The target is ribonuclease VapC from Solirubrobacterales.

Target sequence: MGVALLDSSVVIAFLNGDDALHRAADRTVREVAREHGLAVSAVTIAEVLTGAKLGHHDETIMRRFLSEIVGARFPVEEQVAERAAELRAANRALRTPDALILATGDLHADVVVTGDAGWAKVRDVGCAIVAIDG

Starting binder sequence: QKEEKRRRREEYEERFRELRRKLKKVRKSEDKDDKEDVKEQLKALKEEMEEILDELEEEAENSDSDDDDKQLRIVLRFALIALEQLYRRLDQ

Co-folded model of the target and the binder:
């Protein structure tokens, strides 16, 4: 019944066999899908499609993943923005895109899956954080 | 070498196509069939798809992959994720 929110690094690593974290992303995404519906923030959508439009990733494959595999896409509503501001105030090194994703996880998910091990150190996040560092 | 690689990929693609057809059939009948029977069918499909993916990944470690090989591995991963999500629904 739970929700697992994937950040952009996880999506990219899952879809790119040359990524250093590919095997860890593949394993982790499949494991969380057994107990969670998969979701992304609109921020993650913007990040992965930006990379694809710049030629860093295959846009067709990214769009298929977002449409066929991801069951929920969370917008950045005012509640998310307010929560992100609280997270940034408590974690001054936290950048706004990351804070918006973590705020989405805090409000709508049970776990956030990320390729950034530094997210495990973010204070005041109310959901679990799983880093795919291998 | 080029012809041999193409033939092997076509064999993997045919195996996967058949597994996808079976998965679609299981999804269409999941509400009508016994849940334990559906789970056993999904487990068998998962094992066969994982076997193909493992073989493709081993080949990729030993040689460069072209775009078609990378695409096949990706669609296999999509199918495996869809299978896990179906398993989750049945466990509810």
């Amino acid at each position: 019944m739970g929700v697992a929110l994937l950040d952009s690094s996880v999506v990219i690593a899952f879809l790119n066999g040359d990524d250093a974290l590919h095997r860890a992303a593949d394993r982790t995404v499949r494991e969380v899908a057994r107990e969670h519906g998969l979701a992304v923030s609109a921020v993650t959508i913007a990040e992965v499609l930006t990379g694809a439009k710049l030629g860093h990733h295959d846009e067709t494959i990214m769009r298929r993943f977002l449409s066929e595999i991801v069951g929920a896409r969370f917008p950045v509503e005012e509640q998310v923005a307010e929560r992100a501001a609280e997270l940034r105030a408590a974690n001054r090194a936290l950048r706004t895109p990351d804070a918006l994703i973590l705020a989405t996880g805090d409000l709508h998910a049970d776990v956030v899956v990320t390729g950034d091990a530094g997210w495990a150190k973010v204070r005041d996040v109310g959901c679990a954080i799983v880093a795919i560092d291998g | 070498q080029k012809e041999e690689k193409r033939r092997r990929r076509e064999e993997y693609e045919e195996r996967f196509r058949e597994l996808r057809r079976k998965l679609k059939k299981v999804r269409k009948s999941e509400d009508k069939d016994d849940k334990e029977d559906v789970k056993e069918q999904l487990k068998a499909l998962k094992e066969e798809m994982e076997e193909i993916l493992d073989e493709l990944e081993e080949e990729a470690e030993n040689s460069d992959s072209d775009d078609d090989d990378k695409q096949l591995r990706i669609v296999l991963r999509f199918a495996l994720i869809a299978l896990e999500q179906l398993y989750r629904r049945l466990d509810q």

All structures and binding outcomes here are computational predictions, and none has been measured.

## Round 1: R77M and L80E

In the binder's third helix, R77 lies against target F14, hydrogen-bonds to H22 and forms a salt bridge with D26, while L80 rests on target R30. Are R77M and L80E tolerated without loss of predicted affinity?

No, predicted affinity falls sharply, and the binder cannot be placed reliably. Methionine cannot reproduce arginine's polar bonds, and glutamate offers less nonpolar surface than leucine; either loss could matter.

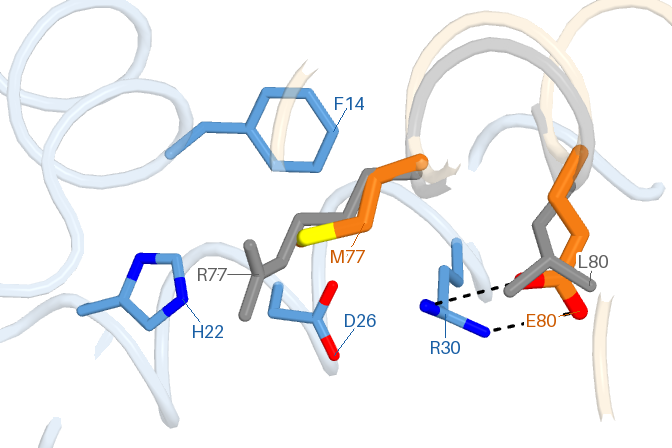
R77M and L80E near target F14, H22, D26 and R30, with old side chains gray, new ones orange and target residues blue. Dashes in these pictures mark polar contacts in a single prediction; the description keeps to bonds found in a majority of the models.

## Round 2: R88G

Late in the same helix, binder R88 presses against target R34, E35 and H36. Relative to the baseline, is R88G predicted to be a tighter or a looser binder?

Tighter, and it becomes the baseline. G88 only grazes target M1 and R34, but binder E84 now reaches R30 and Q85 reaches A33. Removing a bulky, positive side chain beside target R34 may let the helix settle.

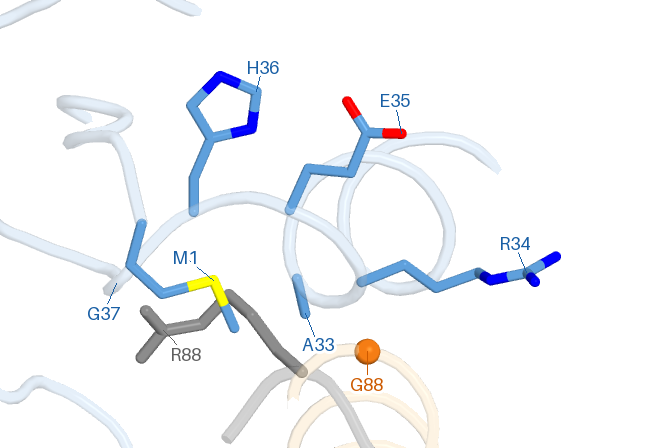
R88G beside target M1, R34, E35 and H36.

## Round 3: D68E and E84D

Binder D68 has no lasting target contact, while E84 lies along target R30 and R34 and pairs with R34's charge. How do D68E and E84D rate as a modification to predicted binding?

Very harmful, most likely. Binder E68 makes no steady contact either, and D84 keeps the salt bridge but loses R30. Aspartate's shorter reach may contribute, though the two mutations cannot be separated here.

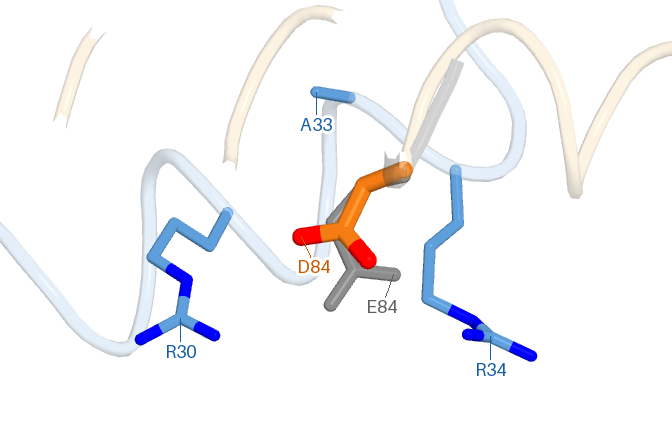
E84D beside target R30, A33 and R34.

## Round 4: I81V and A82Q

Binder I81 sits among target F14, V29, R30 and I69; its neighbor A82 has no steady partner. Would you expect I81V and A82Q to help the binder engage the target?

Yes, they should help, and both are carried forward. V81 keeps F14 and I69, Q82 adds contact with I69, and binder Q85 trades A33 for a hydrogen bond to I69's backbone. The pair may fit better around target I69.

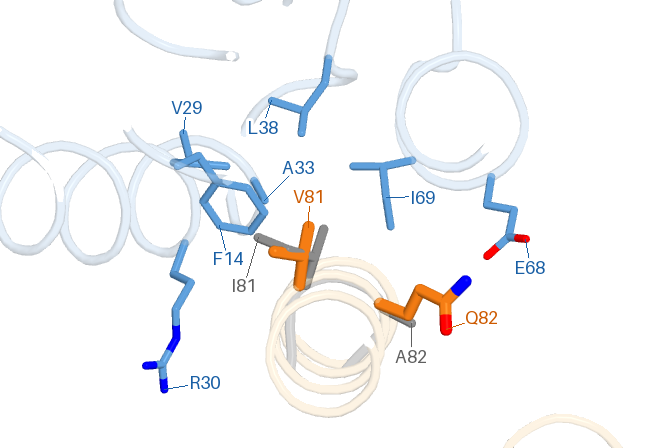
I81V and A82Q near target F14, V29, R30 and I69.

## Round 5: Q85V

Binder Q85 now hydrogen-bonds to the backbone of target I69. Which word fits the Q85V variant's predicted binding: stronger or weaker?

Weaker, so the baseline stays. V85 merely brushes target A33. Valine is short and has no polar side-chain group, so losing the hydrogen bond is the likely cost.

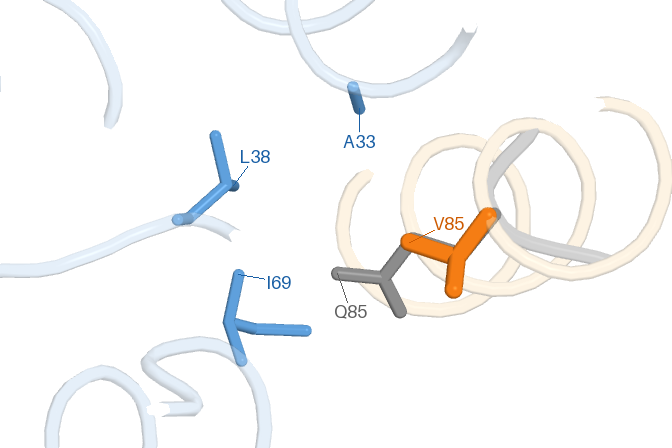
Q85V near target A33, L38 and I69.

## Round 6: E50Q and F78N

In the binder's second helix, E50 forms a salt bridge with target R30. In the third, F78 nestles among target F14, L15, R64, F65 and I69. Following E50Q and F78N, how does predicted binding compare with the baseline?

It is much worse. Q50 retains a hydrogen bond to R30, but N78 touches only I69. A small polar amide probably suits this largely hydrophobic patch poorly, and the lost charge pair may add to the cost.

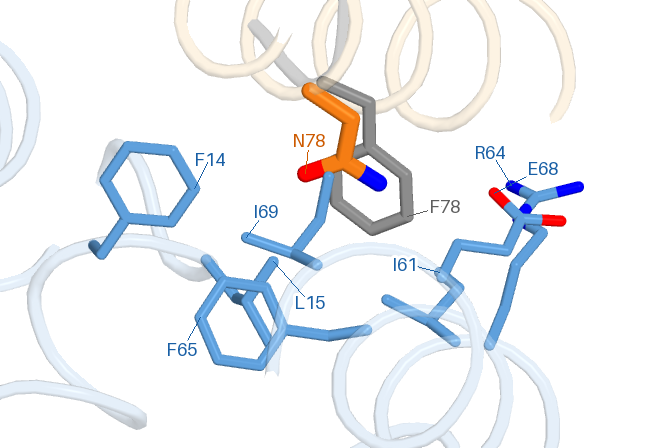
F78N among target F14, L15, R64, F65 and I69.

## Round 7: F78D and L80V

Binder F78 covers the patch around target F14 and F65, and L80 leans on target R30. Are F78D and L80V tolerated without loss of predicted affinity?

No, the predicted loss is large, and no dependable bound arrangement emerges. Burying aspartate among nonpolar groups is usually costly. Valine also has less reach than leucine and favors helices less, so both may contribute.

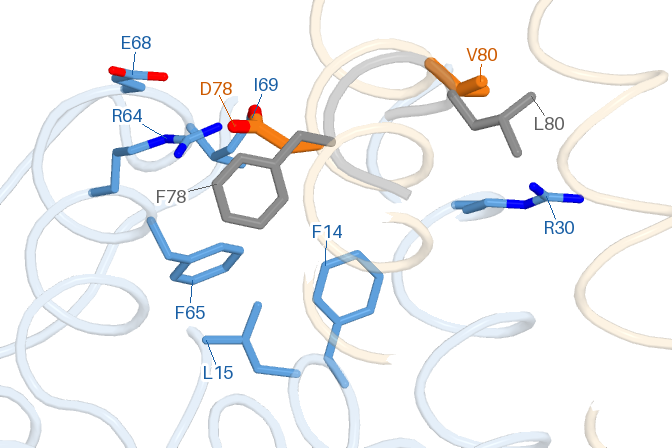
F78D and L80V near target F14, L15, R30 and F65.

## Round 8: K46E and Y87Q

Binder K46, in the second helix, sits near the like charges of target R30 and R34, while Y87, in the third, lies against R34. Is the variant with K46E and Y87Q predicted to bind more tightly or more loosely than the baseline?

Neither; it roughly matches, and is not kept. E46 only skims R30, Q87 still meets R34, and binder E84 adds target A33. The charge reversal creates no salt bridge, which may explain the lack of gain.

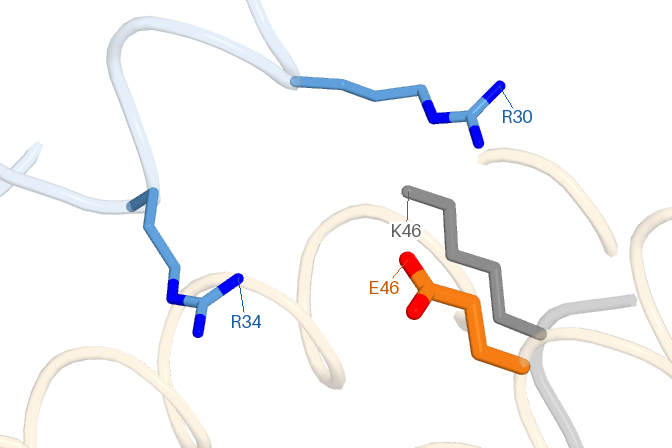
K46E near target R30 and R34.

## Round 9: K46Q and L80Q

Binder K46 again starts near target R30 and R34, with L80 against R30. How do K46Q and L80Q rate for predicted binding?

Strongly harmful, most likely. Q46 has no steady contact and Q80 still touches R30, so the contacts do not explain the drop. Since losing K46 was tolerated in round 8, suspicion falls on L80, whose hydrophobic side chain may support the interface or the binder's fold.

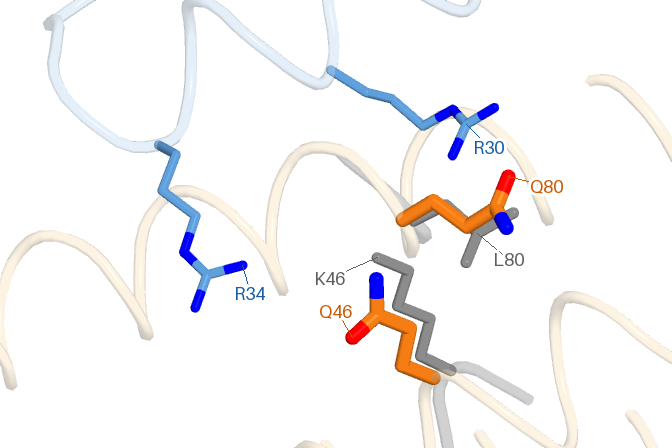
L80Q and K46Q near target R30 and R34.

## Round 10: V81I and Q82D

Binder V81 touches target F14 and I69, and Q82 also lies on I69. Would you expect V81I and Q82D to improve engagement?

No, predicted engagement seems unaffected, and the baseline stands. I81 keeps both partners, D82 hardly reaches I69, and binder Q85 exchanges its backbone hydrogen bond for contact with target A33. Position 81 appears to accept either of these beta-branched residues.

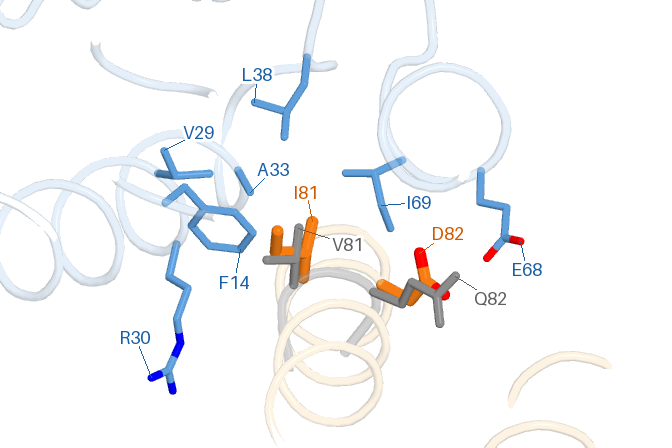
V81I and Q82D near target F14, A33 and I69.

## Round 11: R6K and F78I

Binder R6, in the first helix, has no steady target contact, whereas F78 meets target F14, L15, R64, F65 and I69. With R6K and F78I, is predicted binding stronger or weaker?

Stronger, and both enter the baseline. K6 makes no lasting contact, and I78 touches just F14 and F65. Elsewhere, binder R20 and K70 form salt bridges with target E68 and D18, and binder Q71 hydrogen-bonds to target D58. A smaller hydrophobic side chain may let these surrounding groups approach, although R6K's share is unknown.

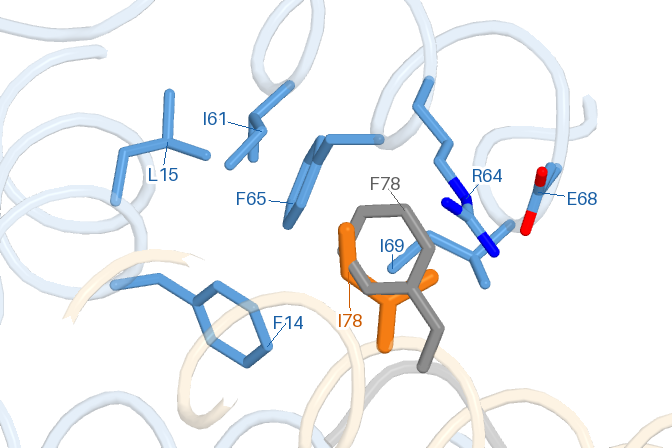
F78I among target F14, L15, R64, F65 and I69.

## Round 12: E61L and I78F

Binder E61, in the second helix, currently has no steady partner, and I78 rests on target F14 and F65. After E61L and I78F, how does predicted binding compare with the baseline?

It is worse, and neither is kept. L61 stays clear of the target. F78 recovers target L15, R64 and I69, but binder R20 loses its salt bridge to E68. This supports the idea that the ring's bulk costs contacts elsewhere, though E61L could also matter.

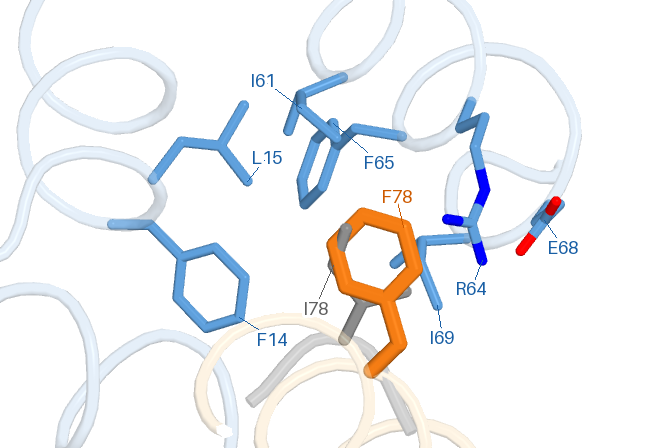
I78F among target F14, L15, R64, F65 and I69.

## Round 13: Q71N and E84D

Binder Q71 hydrogen-bonds to target D58 and touches I61, while E84 now forms salt bridges with both target R30 and R34. Are Q71N and E84D tolerated without loss of predicted affinity?

Yes, predicted affinity is about unchanged, and the baseline stays. N71 keeps I61 but loses the hydrogen bond, which therefore seems dispensable. D84 holds both arginines, unlike in round 3.

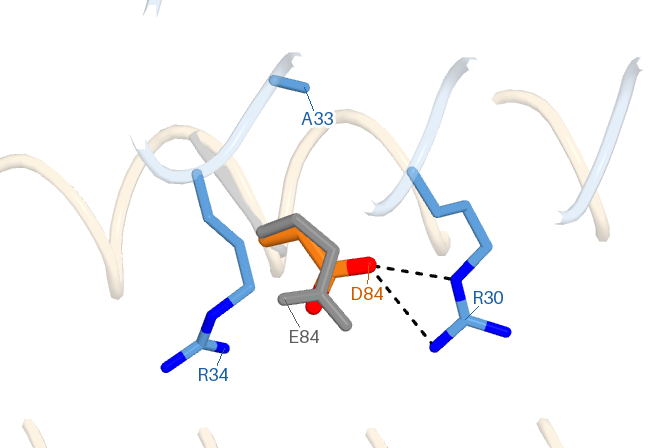
E84D near target R30, A33 and R34.

## Round 14: D91N

Near the binder's C-terminus, D91 forms a salt bridge with target R34. Is D91N predicted to be a tighter or a looser binder than the baseline?

Neither, and it is not adopted. N91 has no steady contact, and binder Y87 also leaves R34. These peripheral contacts probably add little, perhaps because they are exposed to water.

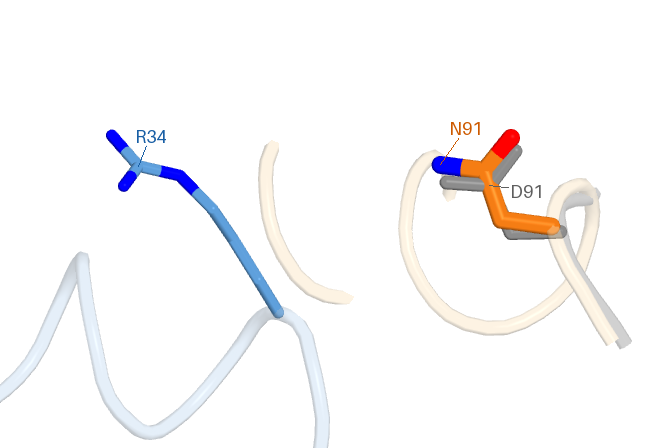
D91N near target R34.

## Round 15: E84D

Binder E84 lies against target R30 and R34, pairing with both charges. How does E84D alone rate for predicted binding?

Neutral, most likely, so E84 stays. D84 preserves the packing and both salt bridges, suggesting that either acid reaches far enough here. The drop in round 3 may therefore reflect D68E or the way that earlier baseline sat on the target.

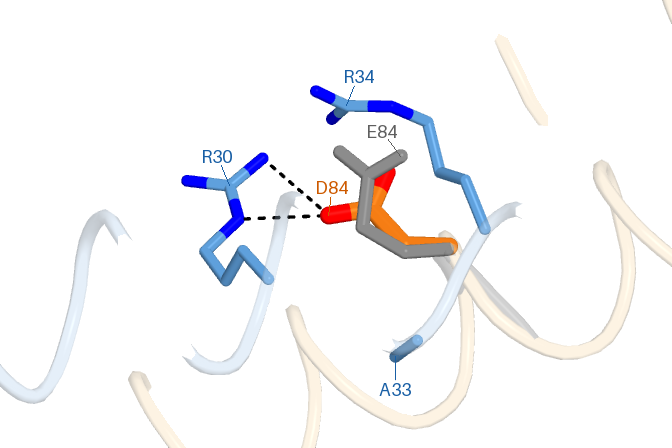
E84D alongside target R30, A33 and R34.

## Round 16: R20E and E84D

In the binder's first helix, R20 pairs with target E68 but sits near the like charge of R64; binder E84 bridges target R30 and R34. Would you expect R20E and E84D to help engagement?

No, predicted engagement is about the same, and the baseline holds. E20 pairs with R64 instead, while D84 keeps both arginines. With opposite charges close together on the target, either sign at binder position 20 can apparently find a partner.

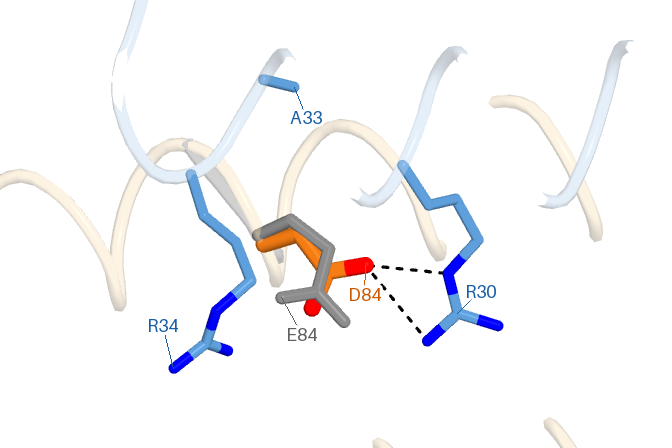
E84D next to target R30, A33 and R34.

## Round 17: V81L and G88T

Binder V81 now contacts target F14, V29 and I69, while G88 scarcely meets target M1 and R34. Do V81L and G88T make predicted binding stronger or weaker?

Much weaker, so both are dropped. L81 keeps the same partners, and T88 lies against M1 and R34 and hydrogen-bonds to the backbone of A33 and R34. Binder I78 shifts from target F14 to L15 and I69, and Q71 loses its bond to D58, while Q82 gains one to target E68. Added bulk at either site may displace the helix despite these new contacts.

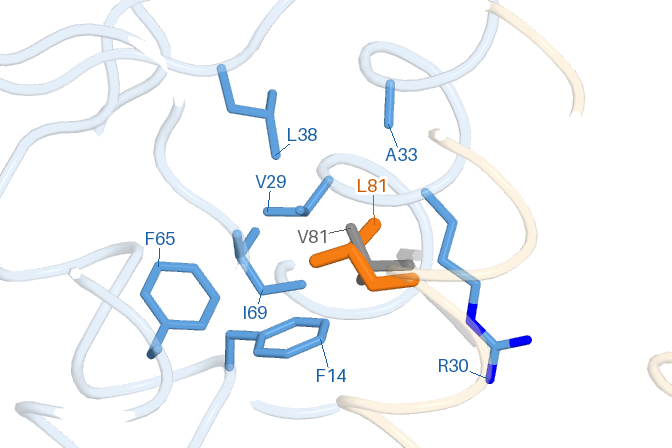
V81L among target F14, V29, F65 and I69.

## Round 18: E61K and G88L

Binder E61 has no steady target contact, and G88 only grazes target M1 and R34. Following E61K and G88L, how does predicted binding compare with the baseline?

It is worse, and the baseline stays. K61 finds no partner, while L88 presses on target M1, R34, E35 and H36. Binder E84 and Q85 gain target A33, but Q71 loses D58 and I61, and I78 swaps F14 for L15. As in round 17, filling position 88 may tilt the helix off F14, though E61K's effect is not isolated.

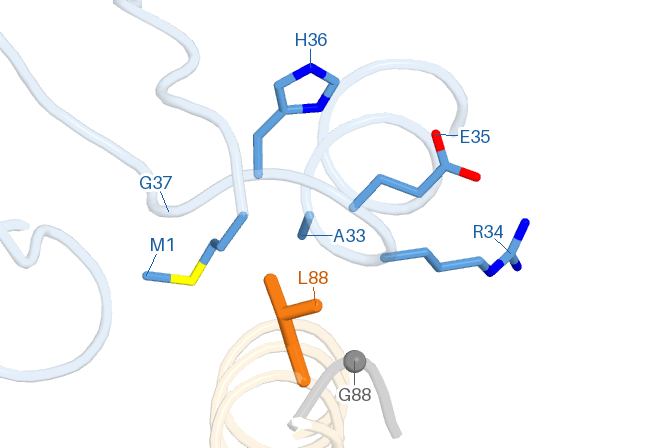
G88L beside target M1, R34, E35 and H36.

## What the target favors

The best design comes from round 11 and carries R6K, F78I, I81V, A82Q and R88G. It is predicted to bind far better than the starting binder, with a confidently modelled interface.

Final binder sequence: QKEEKKRRREEYEERFRELRRKLKKVRKSEDKDDKEDVKEQLKALKEEMEEILDELEEEAENSDSDDDDKQLRIVLRIALVQLEQLYGRLDQ

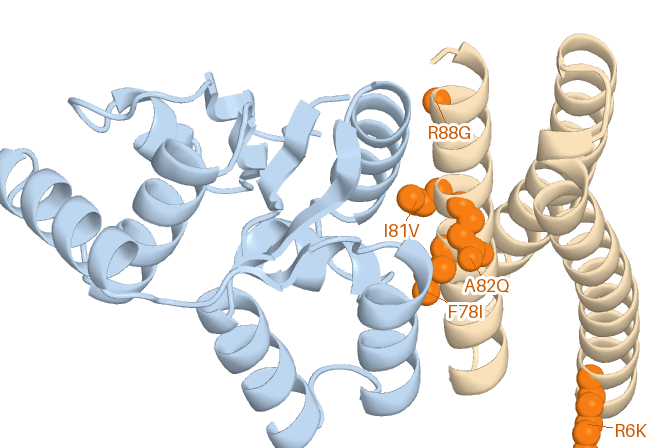
The whole final complex, with the target pale blue, the binder pale orange and side chains that differ from the start as orange spheres.

The predictions favor a third helix that lays moderately sized hydrophobic side chains on target F14, V29, F65 and I69. Isoleucine appears preferable to phenylalanine at binder position 78, and valine or isoleucine suits 81. Variants with asparagine or aspartate at 78, or leucine at 81, fare badly, though each carries a second mutation.

Around that core, the predictions favor keeping binder R77 against target H22 and D26, L80 against R30, and Q85 within hydrogen-bonding reach of I69's backbone. The evidence for R77 and L80 comes only from paired mutations. Either acid at binder position 84 serves target R30 and R34 in the final setting, while the charges at 20, 46 and 91 seem less important.

At binder position 88, the predictions favor glycine, and bulk is best avoided. Larger residues there touch more of the target yet appear in designs with weaker predicted binding, which suggests that the seating of the whole helix matters more than extra contact at its end.